# Side-chain swaps in a nanobody against human valine–tRNA ligase

Target, the GST C-terminal domain of human valine–tRNA ligase: GSRAAVLVQQWVSYADTELIPAACGATLPALGLRSSAQDPQAVLGALGRALSPLEEWLRLHTYLAGEAPTLADLAAVTALLLPFRYVLDPPARRIWNNVTRWFVTCVRQPEFRAVLGEVVLYSGARPLSHQ

Starting nanobody, numbered sequentially: EVQLVESGGRLVRTGGSLRLSCAASGFTSSISYMGWFRQAPGKEREVVAAINRSGGGTWHADFVKGRFTISRDNAKNTVYLQMNSLKPEDTAVYYCAAGRGVGSVILPEGYDYWGQGTQVTVSS

Folding the sequences together gives this model.
């Protein structure tokens, strides 16, 4: 297969094995929907560790596998829907700037909207679960 | 396992400038972001600015915007706070901090490692 196809498989696997577990671990307890045995700071730490390779890669790349979106981008964006909806507030999005730029770029495109619908980012001051 | 050492705090006149440094050592690969906090006598510790690992993502508190700038030199594992147009209200102990997660970058609870602090005093 092509180098692009290998890169797609690697990022899809990363989304499934690293991003999804960290995102769920950090998001569900923060919403009060799951009791976590882990300390809240530990689950946010796990999310940070999962985001770091993604942030570093996206500093130098438009999409995960090249100059156009692929299944890798859809898988990774899907894994991060809950963190962007409930955890990553505006100050955090300034810190995770390349992941945020990439996420917003992807979710605004027609092919992503067709799969994901409208995507709402966390406003910070008034999370939906507390209104 | 991560040590943070601040330096550069001193007495300066109102309107003056000062640069603070924070050297990080130890297991620094675990750090996702770093920040500067300050604490004036009788007040709670408050965030001043934060910066990501690469240095490209930054956040500054509104009360310092346009006057203070956070930056970093990754070759030296050092984060800086350039402080311009200093006011007596900026008098405080300034702390460097480092966080491993995605937690709140504006709250002390989002940071796992702290330096000892460096005193900045701005005279009239």
């Amino acid at each position: 297969g092509s180098r692009a196809a290998v890169l797609v498989q690697q990022w899809v696997s990363y989304a499934d094995t690293e991003l999804i577990p960290a995102a769920c671990g950090a998001t569900l307890p923060a919403l009060g929907l799951r009791s976590s045995a882990q300390d809240p700071q530990a689950v946010l730490g796990a999310l940070g560790r999962a985001l770091s390779p993604l942030e570093e890669w996206l500093r130098l790349h438009t999409y995960l596998a090249g100059e156009a979106p692929t299944l890798a981008d859809l898988a990774a964006v899907t894994a991060l829907l809950l963190p962007f909806r409930y955890v990553l507030d505006p100050p955090a999005r300034r810190i995770w700037n390349n992941v945020t730029r990439w996420f917003v770029t992807c979710v605004r495109q027609p092919e992503f909207r067709a799969v994901l619908g409208e995507v709402v980012l966390y406003s910070g001051a008034r999370p939906l679960s507390h209104q | 396992e991560v040590q943070l050492v601040e330096s550069g705090g001193r007495l300066v006149r109102t309107g003056g400038s000062l640069r603070l440094s924070c050297a990080a050592s130890g297991f620094t690969s675990s750090i996702s972001y770093m920040g500067w906090f300050r604490q004036a006598p009788g007040k709670e510790r408050e965030v001043v600015a934060a910066i990501n690992r690469s240095g490209g993502g930054t956040w500054h508190a509104d009360f310092v915007k346009g006057r203070f700038t956070i930056s970093r030199d990754n070759a030296k594992n050092t984060v800086y706070l350039q402080m311009n147009s200093l006011k007596p209200e900026d008098t405080a102990v300034y702390y460097c901090a480092a966080g491993r997660g995605v937690g709140s970058v504006i709250l002390p609870e989002g940071y796992d490692y702290w330096g000892q602090g460096t005193q900045v005093t701005v005279s009239s």

All structures and binding changes came from computational modelling of each variant's interface, not from measurement.

## 1. Y33L/V102F

Y33L/V102F was predicted to bind worse than the starting design, which remained the baseline. In CDR3, V102 had nestled among target L44, L47, L88 and W96, with a backbone hydrogen bond to L44. Phenylalanine reached only target I95 and W96, suggesting that the ring fitted that hydrophobic pocket poorly. In CDR1, L33 preserved the contact with target I95.

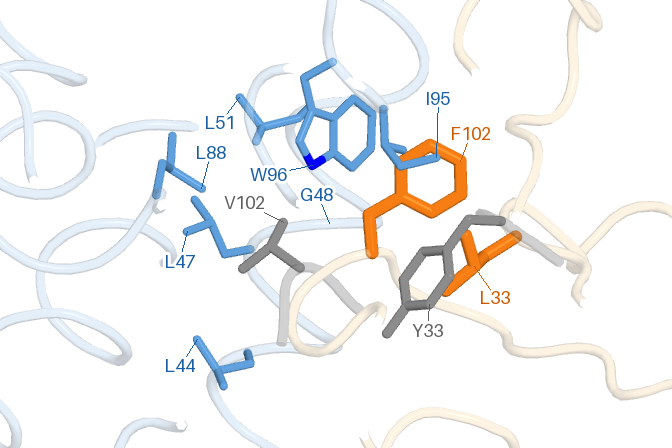
V102F and Y33L near target L44, L47, L88, I95 and W96, with old side chains gray, new ones orange and target residues blue. Throughout, dashed lines are the polar contacts of just the one model drawn; the description keeps to bonds found in a majority of the models.

## 2. I51F/G101L

I51F/G101L was a far poorer predicted binder and was discarded. In CDR2, I51 had grazed target I95, while G101 in CDR3 lay close to target L44, G45, G48 and W96. The variant could not be placed reliably, so crowding by the larger side chains was only a possible explanation.

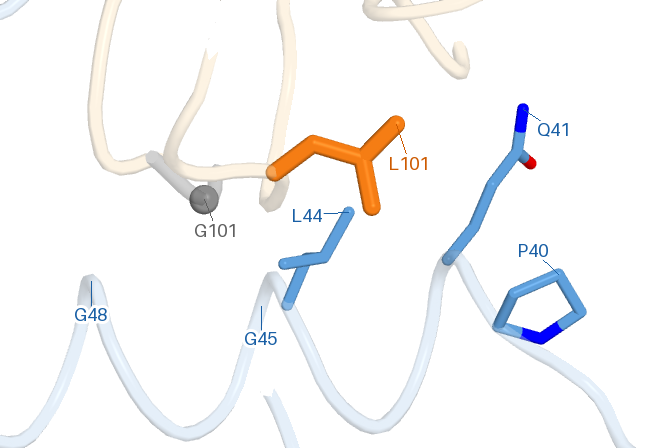
G101L with target P40, Q41, L44, G45 and G48.

## 3. S32G/E109S

Predicted binding declined with S32G/E109S, and the baseline stood. Removing the side chain at CDR1 position 32 left little contact with target W96. In CDR3, S109 lacked the backbone hydrogen bond that E109 had made to target Q41. New hydrogen bonds elsewhere apparently did not compensate.

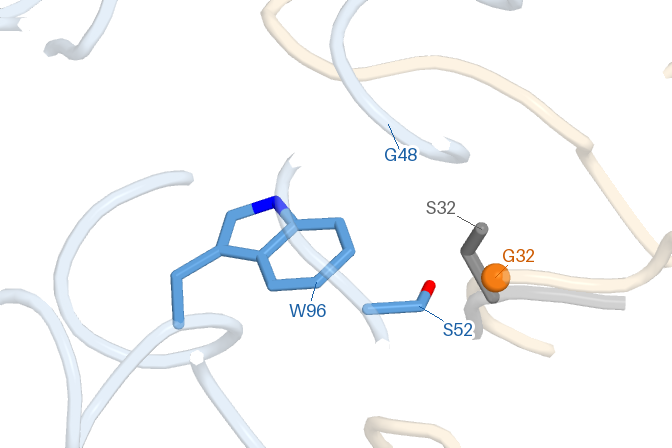
S32G with target G48, S52 and W96.

## 4. S32I/G99A

S32I/G99A left predicted binding about the same and was not retained. Isoleucine extended position 32's packing from target W96 to G48, while CDR3 position 99 had no consistent contact before or after. Binder R100 gained a salt bridge with target D39, but binder Y33 and N52 lost their packing against target I95, perhaps cancelling the gains.

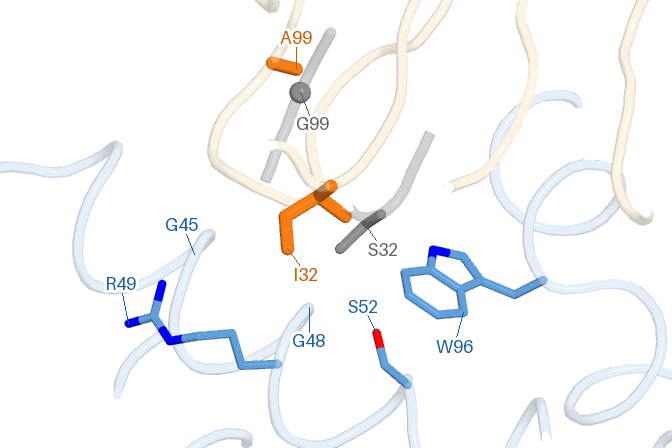
S32I and G99A with target G45, G48, R49, S52 and W96.

## 5. R100V/G103Y

The CDR3 variant R100V/G103Y was predicted to bind far worse and was dropped. Valine removed a positive charge near target R49, and tyrosine turned a glancing contact with target L44 into packing against L44 and V87. Both changes looked helpful, so the contacts did not explain the decline.

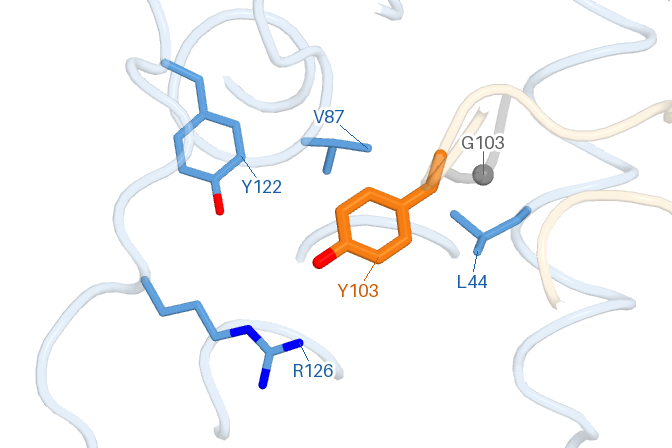
G103Y with target L44, V87, Y122 and R126.

## 6. S32G/E109K

With S32G/E109K, predicted binding was essentially unchanged, and the starting design stayed in place. Binder G32 lost contact with target W96. Binder K109 kept the backbone hydrogen bond to target Q41, despite approaching the target's positively charged R126. This variant differed from variant 3 only at position 109, hinting that the backbone bond mattered more there than charge.

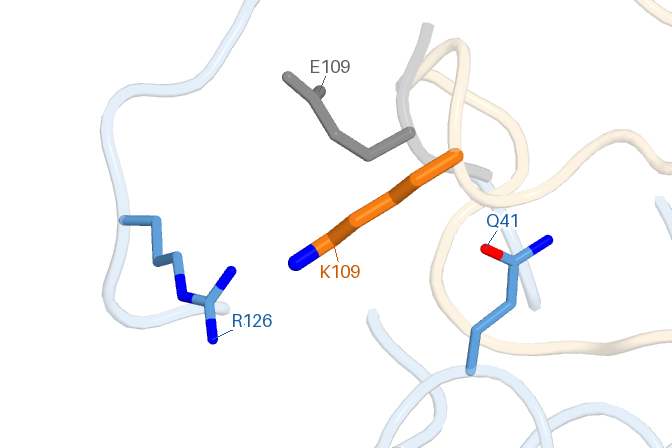
E109K with target Q41 and R126.

## 7. S32F/G103S

S32F/G103S was a better predicted binder and became the baseline. Where binder S32 had met only target W96, phenylalanine also covered G48, R49 and S52. A helical glycine such as G48 leaves a shallow surface on which a ring can rest, which may have helped. Binder S103 only brushed target L44 and A92, but the two swaps' contributions could not be separated.

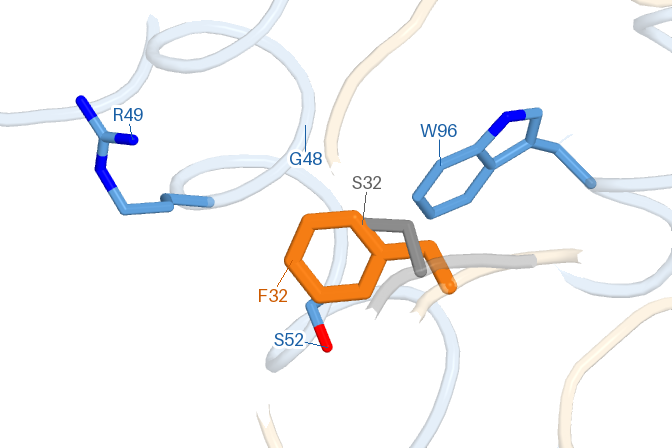
S32F with target G48, R49, S52 and W96.

## 8. Y33M/A50K

Y33M/A50K made predicted binding far worse, and neither swap was kept. Both Y33 in CDR1 and A50 in CDR2 had rested against target I95. Burying a lysine beside this nonpolar residue could have been costly, although the variant yielded no dependable binding geometry against which to check that idea.

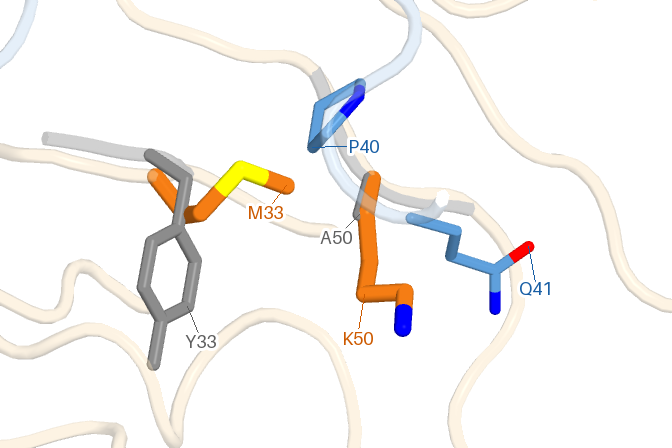
Y33M and A50K with target P40 and Q41, the old binder superimposed on the new pose.

## 9. F32G/R53I

F32G/R53I was predicted to bind better and became the baseline, carrying S103 with it. The swaps removed both the ring's packing and a salt bridge from CDR2 residue R53 to target E56, and neither replacement made a lasting contact.

Elsewhere, binder N52 gained packing against target W96, binder S54 a hydrogen bond to target S52, and binder R100 a salt bridge with target D39. Hydrogen bonds to target R94 and N97 disappeared. The benefit may therefore have come indirectly, from the loops settling differently.

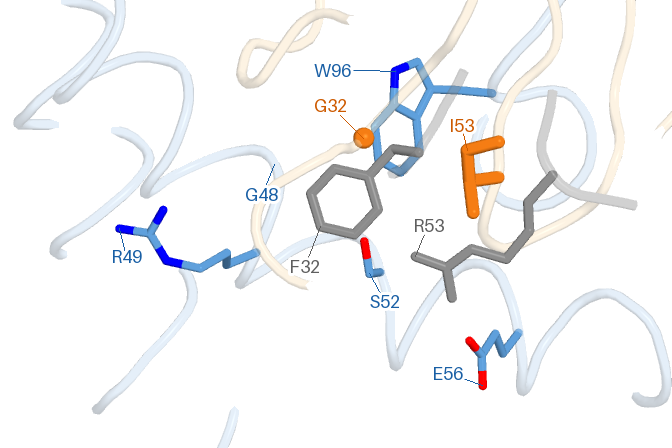
F32G and R53I with target G48, R49, S52, E56 and W96.

## 10. V102I/I106M

The CDR3 swaps V102I/I106M gave a far poorer predicted binder and were set aside. Isoleucine retained valine's contacts with target L47, L88 and W96 and added V87, but lost the backbone hydrogen bond to W96. Binder M106 still lay against target P91. One extra carbon at position 102 may have displaced the backbone, though methionine could also have been responsible.

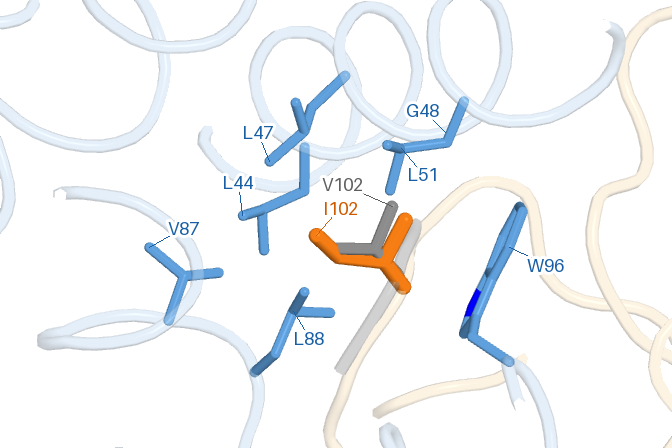
V102I with target L44, L47, V87, L88 and W96.

## 11. G32F/R100S

Predicted binding improved with G32F/R100S, and both swaps joined I53 and S103 in the baseline. Where glycine had offered no stable contact, the restored ring covered target G45, G48, R49 and W96. Serine gave up arginine's salt bridge with target D39 and its packing against Q41, while binder D112 gained a hydrogen bond to Q41. The added contacts plausibly outweighed those surrendered.

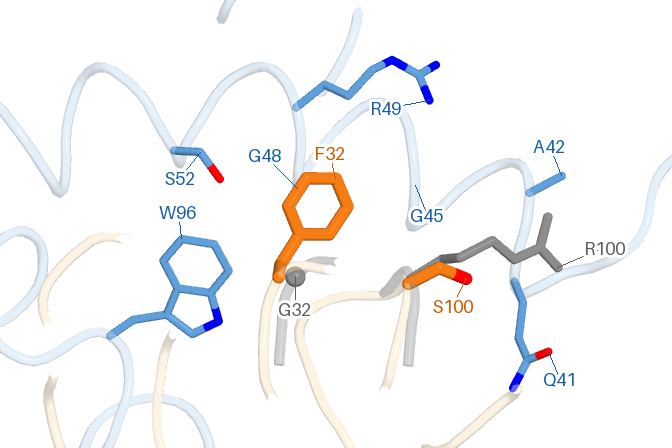
G32F and R100S with target Q41, G45, G48, R49 and W96.

## 12. T58E/V105L

T58E/V105L was predicted to bind far worse, leaving the baseline intact. CDR2 position 58 only skimmed target R94 and I95 with either side chain. In CDR3, V105 had fitted against target P91, A92 and I95, whereas leucine missed P91. Binder Y33, N52 and S54 also lost contacts, suggesting a shift that spread beyond the swapped residues.

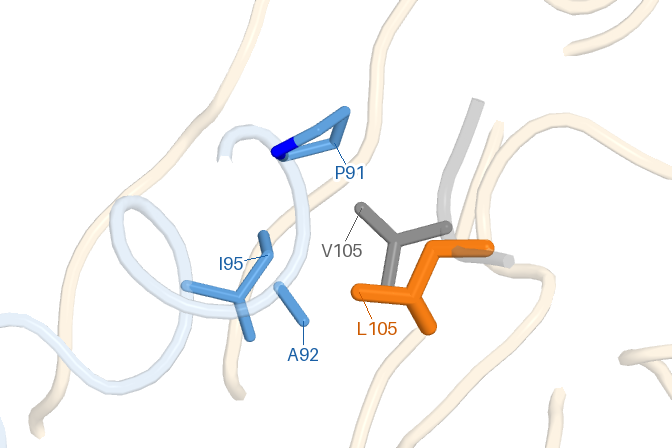
V105L with target P91, A92 and I95.

## 13. F32S/S100R

F32S/S100R was a comparable predicted binder and did not replace the baseline. Binder position 32's footprint shrank to target W96 alone, and R100, like the serine before it, made only faint contacts around target Q41 to G45. A new hydrogen bond from binder Y33 to target Q41, and packing of binder V102 against target L51, may have compensated. The ring thus appeared dispensable in this setting.

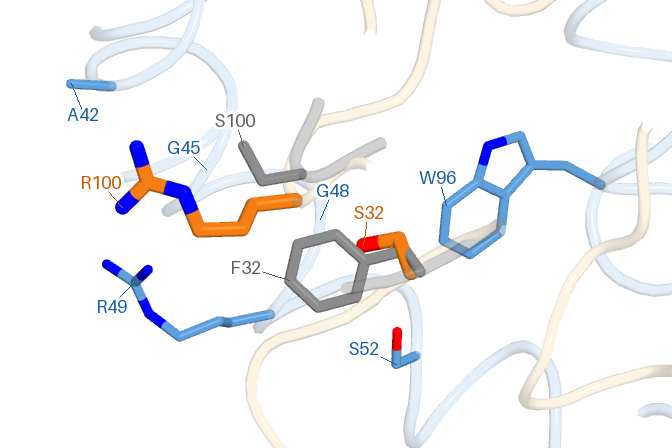
F32S and S100R with target A42, G45, G48, R49, S52 and W96.

## 14. S100K/S103G

Predicted binding fell sharply with S100K/S103G, which was not adopted. Lysine lay more closely against target Q41 than serine had, while glycine gave up S103's packing against target V87. Binder S54 lost its hydrogen bond to target S52, and binder K65 approached the like-charged target R94. A more flexible CDR3 or the added charge could have altered the fit.

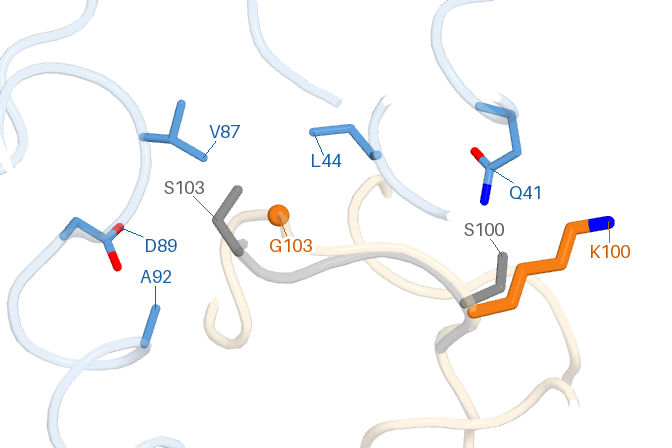
S100K and S103G with target Q41, L44, V87, D89 and A92.

## The final design and the target's preferences

The best design was variant 11, which carried S32F/R53I/R100S/G103S. It had a confidently modelled interface and was predicted to bind far better than the start.

Final sequence: EVQLVESGGRLVRTGGSLRLSCAASGFTSSIFYMGWFRQAPGKEREVVAAINISGGGTWHADFVKGRFTISRDNAKNTVYLQMNSLKPEDTAVYYCAAGSGVSSVILPEGYDYWGQGTQVTVSS

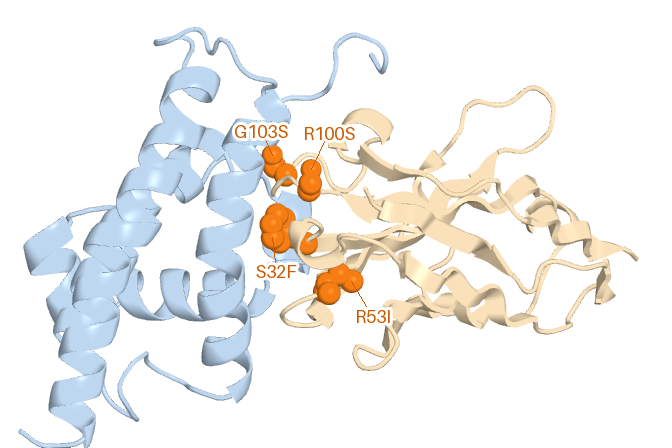
The final complex, with the target pale blue, the binder pale orange and side chains that differ from the start as orange spheres.

The predictions favored a closely fitted hydrophobic core. Binder V102 met target L47, L88 and W96, with a backbone hydrogen bond to W96. Binder V105 and I106 supplied branched aliphatic contacts at target P91, while the binder's aromatic Y33 covered target I95 and its W59 covered P91 and R94. Polar side chains added hydrogen bonds, from binder N52 to the backbone of target I95, S54 to target S52, and D112 to target Q41.

Around this core, the predictions favored phenylalanine at binder position 32, isoleucine at 53 and serines at 100 and 103, although position 32 accepted several sizes depending on its partners. They disfavored variants with extra bulk at 101, 102, 103 or 105, lysine at 50, or lysine at 100 together with glycine at 103. Because the swaps came in pairs, these preferences applied more securely to combinations than to single residues.